Substitutions in a minibinder against a Mesorhizobium cupin

The target is a cupin, a member of a widespread family of β-barrel proteins, from an unclassified Mesorhizobium.

Its sequence, which may be one domain of the protein, is: MPPGAKVAVLAQSGNWSVARVKFPPHYVVPPHSHPNAEAVWLISGQVGFGFGDKLDKTGPWLKPGAFFVLQPGGMHYVWTGDDGGVIDVQVSAPGGITFANPADAPSCADSDDGAGRS

The site is a largely hydrophobic stretch of β-strands with their neighboring loops. Every structure here is a prediction, and every statement about binding is drawn from those predictions, with nothing measured.

The starting minibinder has 92 residues: MEVKIEKKGNVYLFTIDGIQIVVPEDMVRPEDAGVVLQLLKQAKDRKLEGQPKPYSNMTPEEREEYKRLVEENPEDYKAILEAIKKVLEENR

Structure prediction before any mutation:
């Protein structure tokens, strides 16, 4: 996960888990994929979403209550607007993220930035 | 039930009773109308079990559950199916 996002695990059972992810304003998760299917609920804020290996912010903006599922290996991307966004993500094990451009992968230190910004 | 479908790039944005569901274009086939119904119920109920998949990828057991859901929700299924057929015809 690129720096700035906050993640909390809400539930785990067998080989799946649900996490809540909070995105800051104007955040981007570049094109990426997961080894297993993923279900996403938009909880708050405004989140843009698209499929493919090239970021294209002309796609749809979604509203709270929006829902989508990502198939294993499906390339997709996410961006947020002025209010950021909160999503709930259910993912099956094994997890993982593969960025379409390896240079977009965050370092471990970057992915651990705190929530201290106000 | 009110069903609206918009093709936006390589996704179909379903708006069903005010709930937006994003579906990839390769998963919007008439046989997947019940998958959209599964997605809608999962979105509404916040159920933390399984993840809906294309009908073609379902096991026989999963297809039996799919059929049960469709049989229990025939008007919703029909509304979604007809909306899918219409949007596919318009975007051939």
């Amino acid at each position: 996960m690129p720096p700035g996002a906050k993640v909390a695990v809400l539930a785990q059972s067998g080989n799946w888990s649900v996490a809540r992810v909070k995105f800051p304003p104007h955040y981007v998760v570049p094109p990426h994929s997961h080894p297993n299917a993923e279900a996403v609920w938009l909880i708050s804020g405004q989140v843009g979403f698209g499929f493919g290996d090239k970021l294209d912010k002309t796609g749809p903006w979604l509203k709270p209550g929006a829902f989508f599922v990502l198939q294993p290996g499906g390339m997709h991307y996410v961006w947020t607007g002025d209010d950021g966004g909160v999503i709930d993500v259910q993912v099956s094990a094994p997890g993982g993220i593969t960025f379409a451009n390896p240079a977009d992968a965050p370092s471990c230190a970057d992915s651990d930035d705190g929530a201290g910004r106000s | 039930m009110e069903v609206k479908i918009e093709k936006k790039g390589n996704v179909y944005l379903f708006t069903i009773d005010g709930i937006q569901i994003v579906v990839p274009e390769d998963m919007v086939r008439p046989e997947d109308a019940g998958v959209v119904l599964q997605l809608l119920k999962q979105a509404k109920d916040r159920k933390l079990e399984g993840q809906p998949k294309p009908y073609s990828n379902m096991t026989p057991e999963e297809r039996e559950e799919y059929k049960r859901l469709v049989e229990e929700n025939p008007e919703d299924y029909k509304a979604i199916l007809e909306a899918i057929k219409k949007v596919l015809e318009e975007n051939r």

The binder's third strand pairs with a target strand, with binder Q20 and V22 making backbone hydrogen bonds to target F67. Binder N10, V11 and P24 gather around target F51. The binder's first helix covers target F67, and the loop after it reaches target W41, A37 and V69. This is our initial working design.

The first mutant, G50I, ranks higher and becomes the working design. Neither glycine nor isoleucine at this binder loop position keeps a steady contact with the target, but nearby binder L48 now rests against target V69. A β-branched residue allows fewer backbone conformations than glycine, so the benefit may come from shaping the loop.

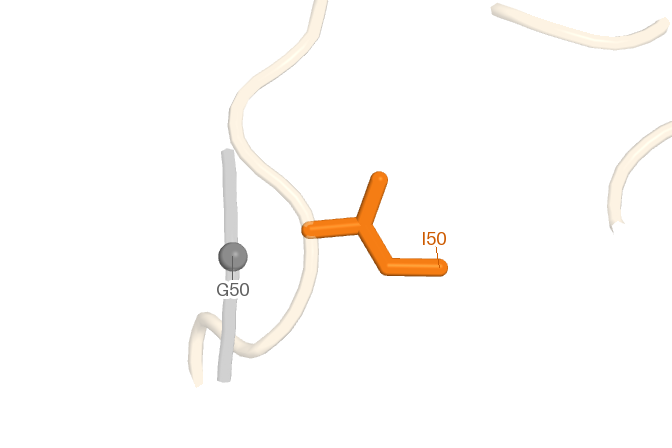
G50I, with the old binder laid onto the new pose, the old side chain gray and the new one orange; target residues, blue in close-ups, are too distant to be drawn here. In every panel, a dashed line is a polar contact in that particular model; the text goes by what most predictions agree on, which may be fewer bonds.

The pair L13F and L39I is strongly disfavored by the calculation. Binder L13, on the second strand, only grazes target P60 and L62, while binder L39, on the first helix, lies against target F67. The mutant cannot be placed confidently on the target. The larger ring may crowd the sheet, or isoleucine may suit the helix poorly, but the effects cannot be separated.

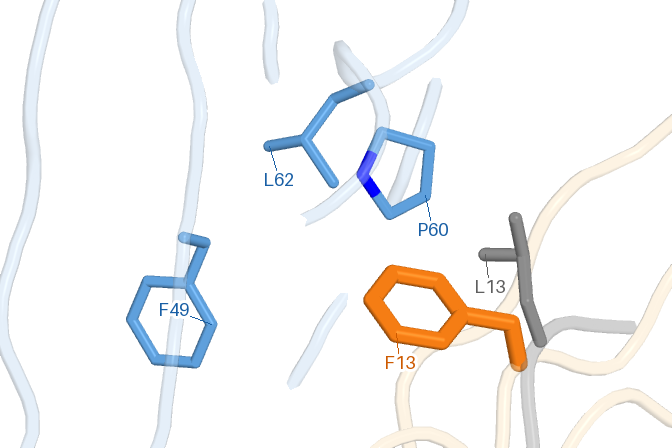
L13F, shown with target F49, P60 and L62.

I21E with R46L ranks far lower. Binder I21 sits in the pairing strand, lightly touching target F67, and binder R46, in the loop, lies on target W41 and forms a salt bridge with target D88. No reliable pose emerges for the mutant. Putting a charge beside a hydrophobic surface and removing a charge that has a partner could each be costly.

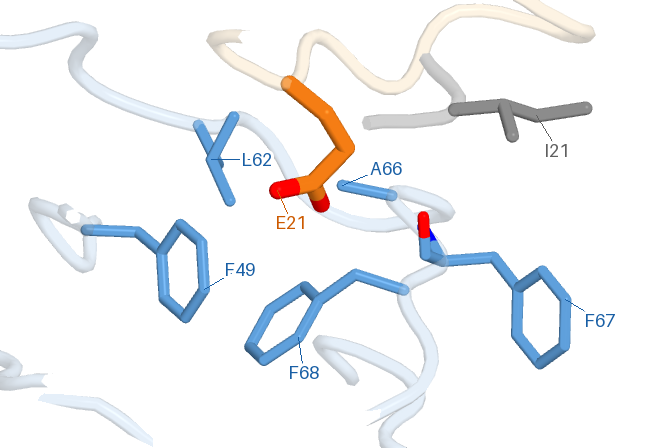
I21E, laid onto the earlier design's pose, with target F49, L62, A66, F67 and F68.

M27L is expected to reduce affinity. The binder's loop methionine just reaches target Q71, and the shorter leucine has no lasting contact. Elsewhere, binder I21 settles on target F67, binder A43 loses a backbone hydrogen bond to target W41, and binder L48 shifts from target A39 and V69 to V18 and W41. The cost may lie in this wider rearrangement.

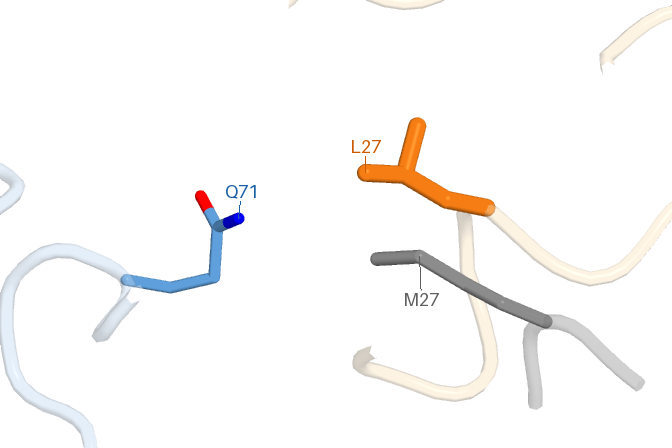
M27L, shown with target Q71.

Together, L39M and R46W are computed to be unfavorable. Methionine at binder position 39 meets target F67 as leucine does. Tryptophan at position 46 keeps the contact with target W41 and adds target I43, but cannot form the salt bridge to target D88. The added hydrophobic surface may not repay the lost charge pair, though the methionine could also contribute.

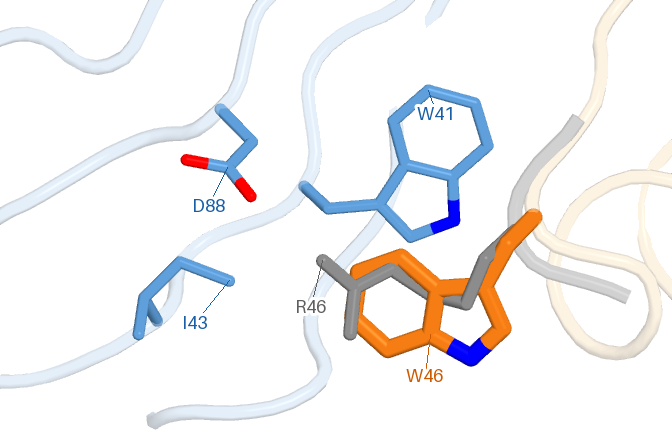
R46W, shown with target W41, I43 and D88.

The calculation strongly disfavors N10Q combined with P52F. In the working design, binder N10 leans on target F51, while binder P52 contacts target V69 and hydrogen-bonds through its backbone to target Q71. Both are loop residues whose backbone preferences may matter, but with no trustworthy model of the mutant complex, neither substitution can be singled out.

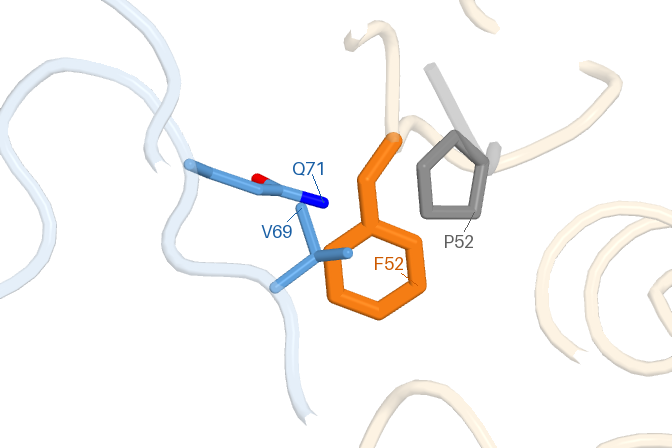
P52F, shown with target V69 and Q71.

The mutant carrying M27I and L48A ranks lower. Alanine at binder position 48 preserves the backbone hydrogen bond to target Q90 but gives up leucine's packing against target A39 and V69. Isoleucine at position 27 loses the light touch on target Q71. Trimming the leucine is a plausible cost, although M27L shows that changing position 27 alone can lower the ranking.

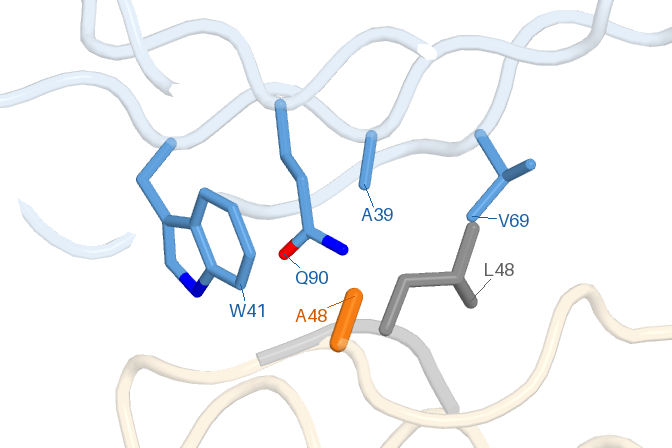
L48A, shown with target A39, W41, V69 and Q90.

P52H is disfavored by the calculation. Histidine keeps both the contact with target V69 and the backbone hydrogen bond to target Q71, so the local contacts do not explain the result. Binder L39 gains target V69, while binder L48 leaves target A39 and V69 for W16. Proline's ring may help hold this loop in shape.

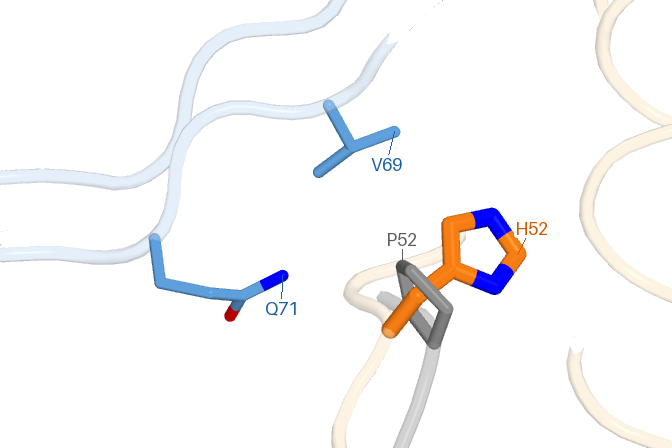
P52H, shown with target V69 and Q71.

A large drop in affinity is predicted for P24F with K47M. Binder P24, just past the pairing strand, sits against target F51, and binder K47, in the loop after the first helix, lies along target W16. The mutant's placement is uncertain. Proline and lysine both pair well with aromatic rings, and losing either arrangement could be responsible.

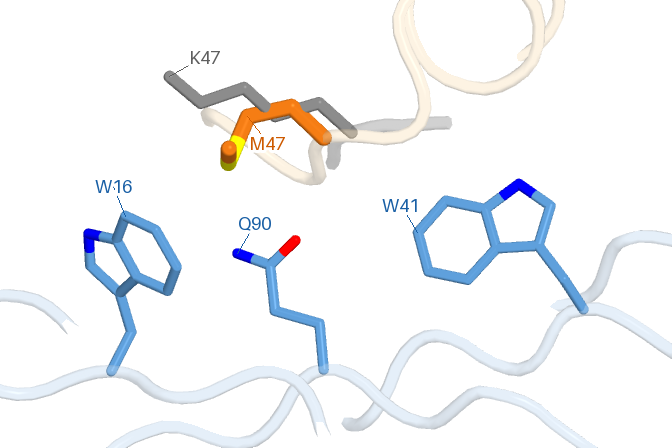
K47M, shown with target W16, W41 and Q90.

Q20M with Q51H is computed to be highly unfavorable. Methionine at binder position 20 keeps the strand pairing and the contact with target A66, but loses target L62 and K63, including glutamine's hydrogen bond to the K63 backbone. In the binder loop, Q51 contacts target A37 and hydrogen-bonds to target Q71, whereas histidine merely brushes target Q90 and S92. Packing around target V69 also reshuffles. Each substitution removes a hydrogen bond, so either may contribute.

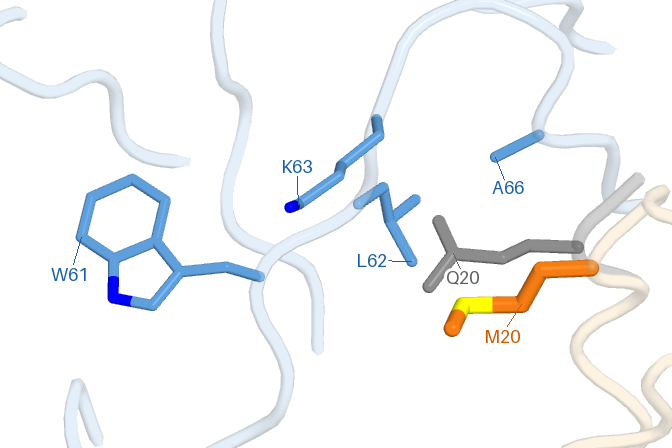
Q20M, shown with target W61, L62, K63 and A66.

R46L on its own ranks far lower. Leucine still touches target W41, but the salt bridge to target D88 is gone, and binder L48 leaves target A39 and V69 as binder L39 picks up V69. Both leucine and tryptophan at position 46 forfeit the bridge and appear in lower-ranked mutants, which suggests that arginine's charge matters. This also means the earlier pair says little about the cost of I21E.

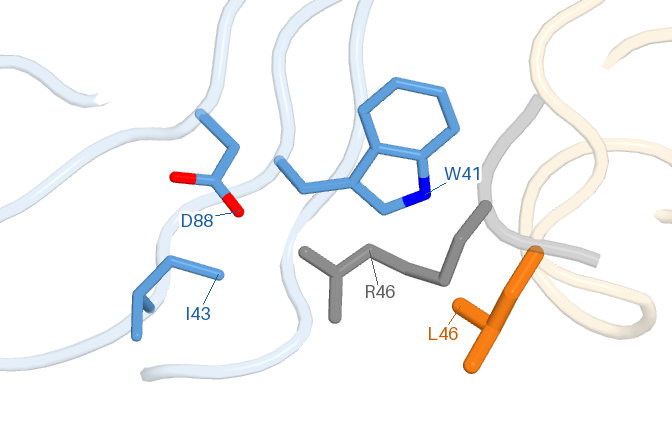
R46L, shown with target W41, I43 and D88.

I19L is expected to reduce affinity. At this position in the binder's third strand, leucine makes fuller contact with target G65 than isoleucine does, and binder I21 gains target F67. Meanwhile binder L48 trades target A39 and V69 for W16. The local contacts offer no clear reason for the drop; perhaps β-branched isoleucine supports the strand better.

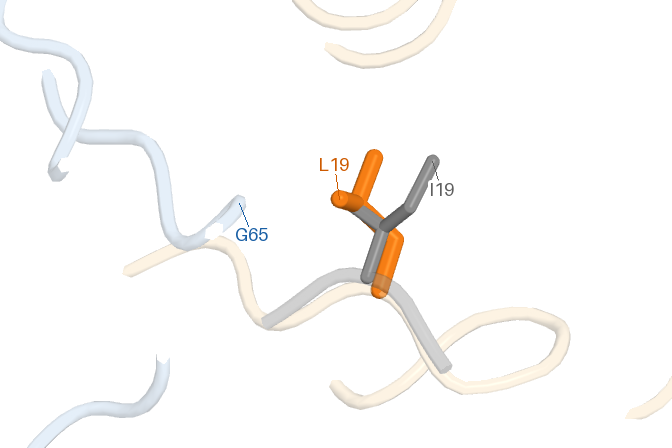
I19L, shown with target G65.

The combination of V22F and L39K is heavily disfavored by the calculation. Binder V22 pairs with the backbone of target F67 and fits its side chain among target F49, L62 and F68, while binder L39 covers the F67 ring. The mutant finds no dependable pose. Phenylalanine may be too large for the valine's space, and lysine would bring a charge onto a hydrophobic patch.

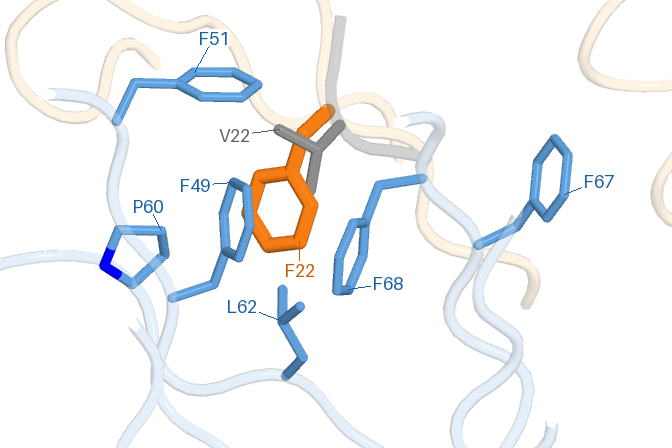
V22F, laid onto the earlier design's pose, with target F49, F51, P60, L62, F67 and F68.

K8Y ranks far below the working design, which still carries only G50I. Lysine and tyrosine at this position in the binder's first strand both contact target P60, and the only loss is between binder L48 and target V69. The contacts do not account for so large an effect.

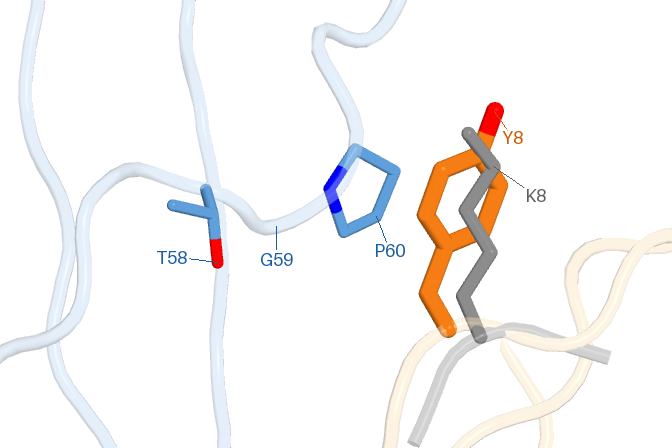
K8Y, shown with target T58, G59 and P60.

Q42S with Q51M is favored by the calculation, and both substitutions join the working design. Binder Q42, on the first helix, only skims target W41 and F67; serine makes a backbone hydrogen bond to W41 and sits against F67. Methionine at binder position 51 gives up the hydrogen bond to target Q71 but packs across target A37, V69 and Q71. A closer-seated helix, a more hydrophobic loop contact, or both could explain the gain.

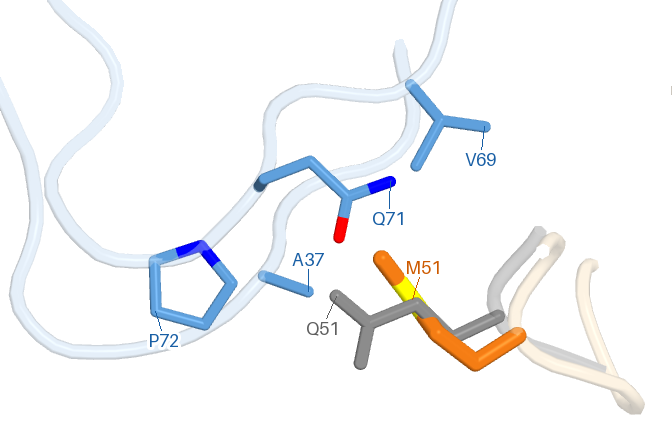
Q51M, shown with target A37, V69, Q71 and P72.

N10H is expected to reduce affinity sharply. In the current working design, binder N10 has only a glancing contact with target F51, and histidine holds none. That seems too little to explain the result. Asparagine readily adopts turn conformations, so it may support the loop between the first two strands, an idea also compatible with the N10Q pair.

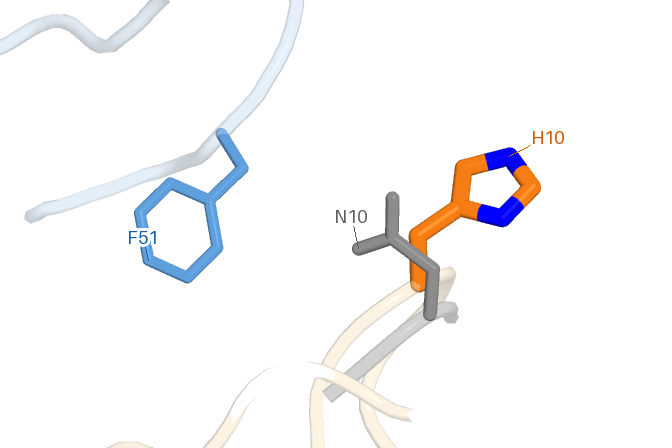
N10H, shown with target F51.

V28A with M51F ranks far higher, and both are kept. Binder loop position 28 has no persistent target contact as either valine or alanine. Phenylalanine at binder position 51 retains target A37 and V69, leaves Q71, and adds target E38, A39 and Q90. Binder V11 gains target F49 and G50, and binder I21 gains target F67, while binder R46 comes off target W41 and binder L48 and P52 come off target V69. The broad ring plausibly covers this part of the sheet better, though an indirect contribution from V28A cannot be excluded.

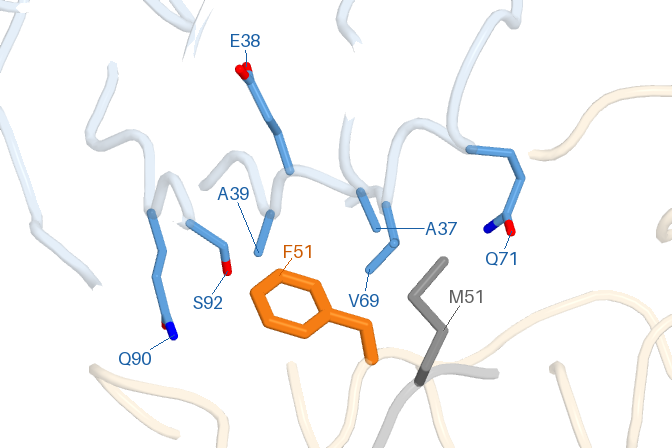
M51F, shown with target A37, E38, A39, V69, Q71, Q90 and S92.

The best design overall thus carries V28A, Q42S, G50I and Q51F relative to the start. It ranks far above the starting design, and its interface is predicted with confidence.

Its sequence is: MEVKIEKKGNVYLFTIDGIQIVVPEDMARPEDAGVVLQLLKSAKDRKLEIFPKPYSNMTPEEREEYKRLVEENPEDYKAILEAIKKVLEENR

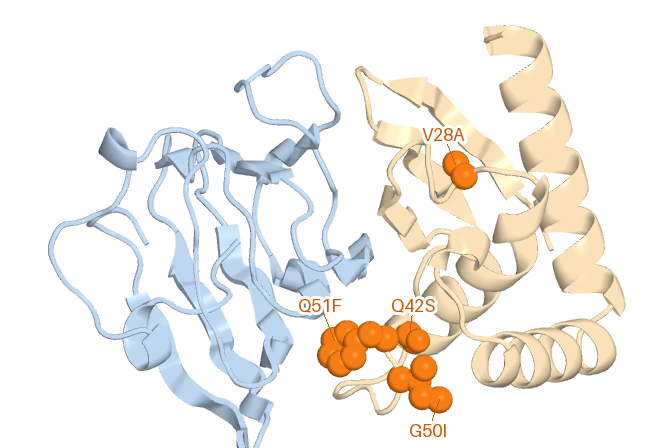
The whole final complex, with the target pale blue, the binder pale orange, and side chains that differ from the start as orange spheres.

The predictions favor a binder that pairs a strand with the backbone of target F67 and covers the hydrophobic surface around it. On that binder strand, the favored design has glutamine at position 20 to hydrogen-bond with the target K63 backbone, isoleucines at 19 and 21, and a compact valine at 22 among target F49, F51, L62 and F68. Binder N10, V11 and P24 surround target F51, and binder K8 meets target P60. From the helix, binder L39 and the small S42 and A43 cover target F67.

In the following binder loop, the predictions favor isoleucine over glycine at 50, arginine at 46, leucine at 48 against target A39, W41 and F67, and proline at 52. At binder position 51 they point to a large hydrophobic side chain, best of all phenylalanine among those tried, spanning target A37, A39, V69 and Q90. The preferences at binder positions 20, 21, 22, 24, 39, 42, 48 and 51 rest on paired substitutions and are correspondingly less certain.

The clearest binder changes to avoid are R46L, K8Y and N10H, each strongly disfavored by the calculation on its own, followed by P52H, M27L and I19L. New charges beside target F67 and bulky rings at binder positions 13, 22, 24 and 52 appear only in poorly ranked pairs and deserve caution. Keeping or adding a contact does not guarantee a better prediction against this target, which also seems to depend on residues that shape the binder's loops.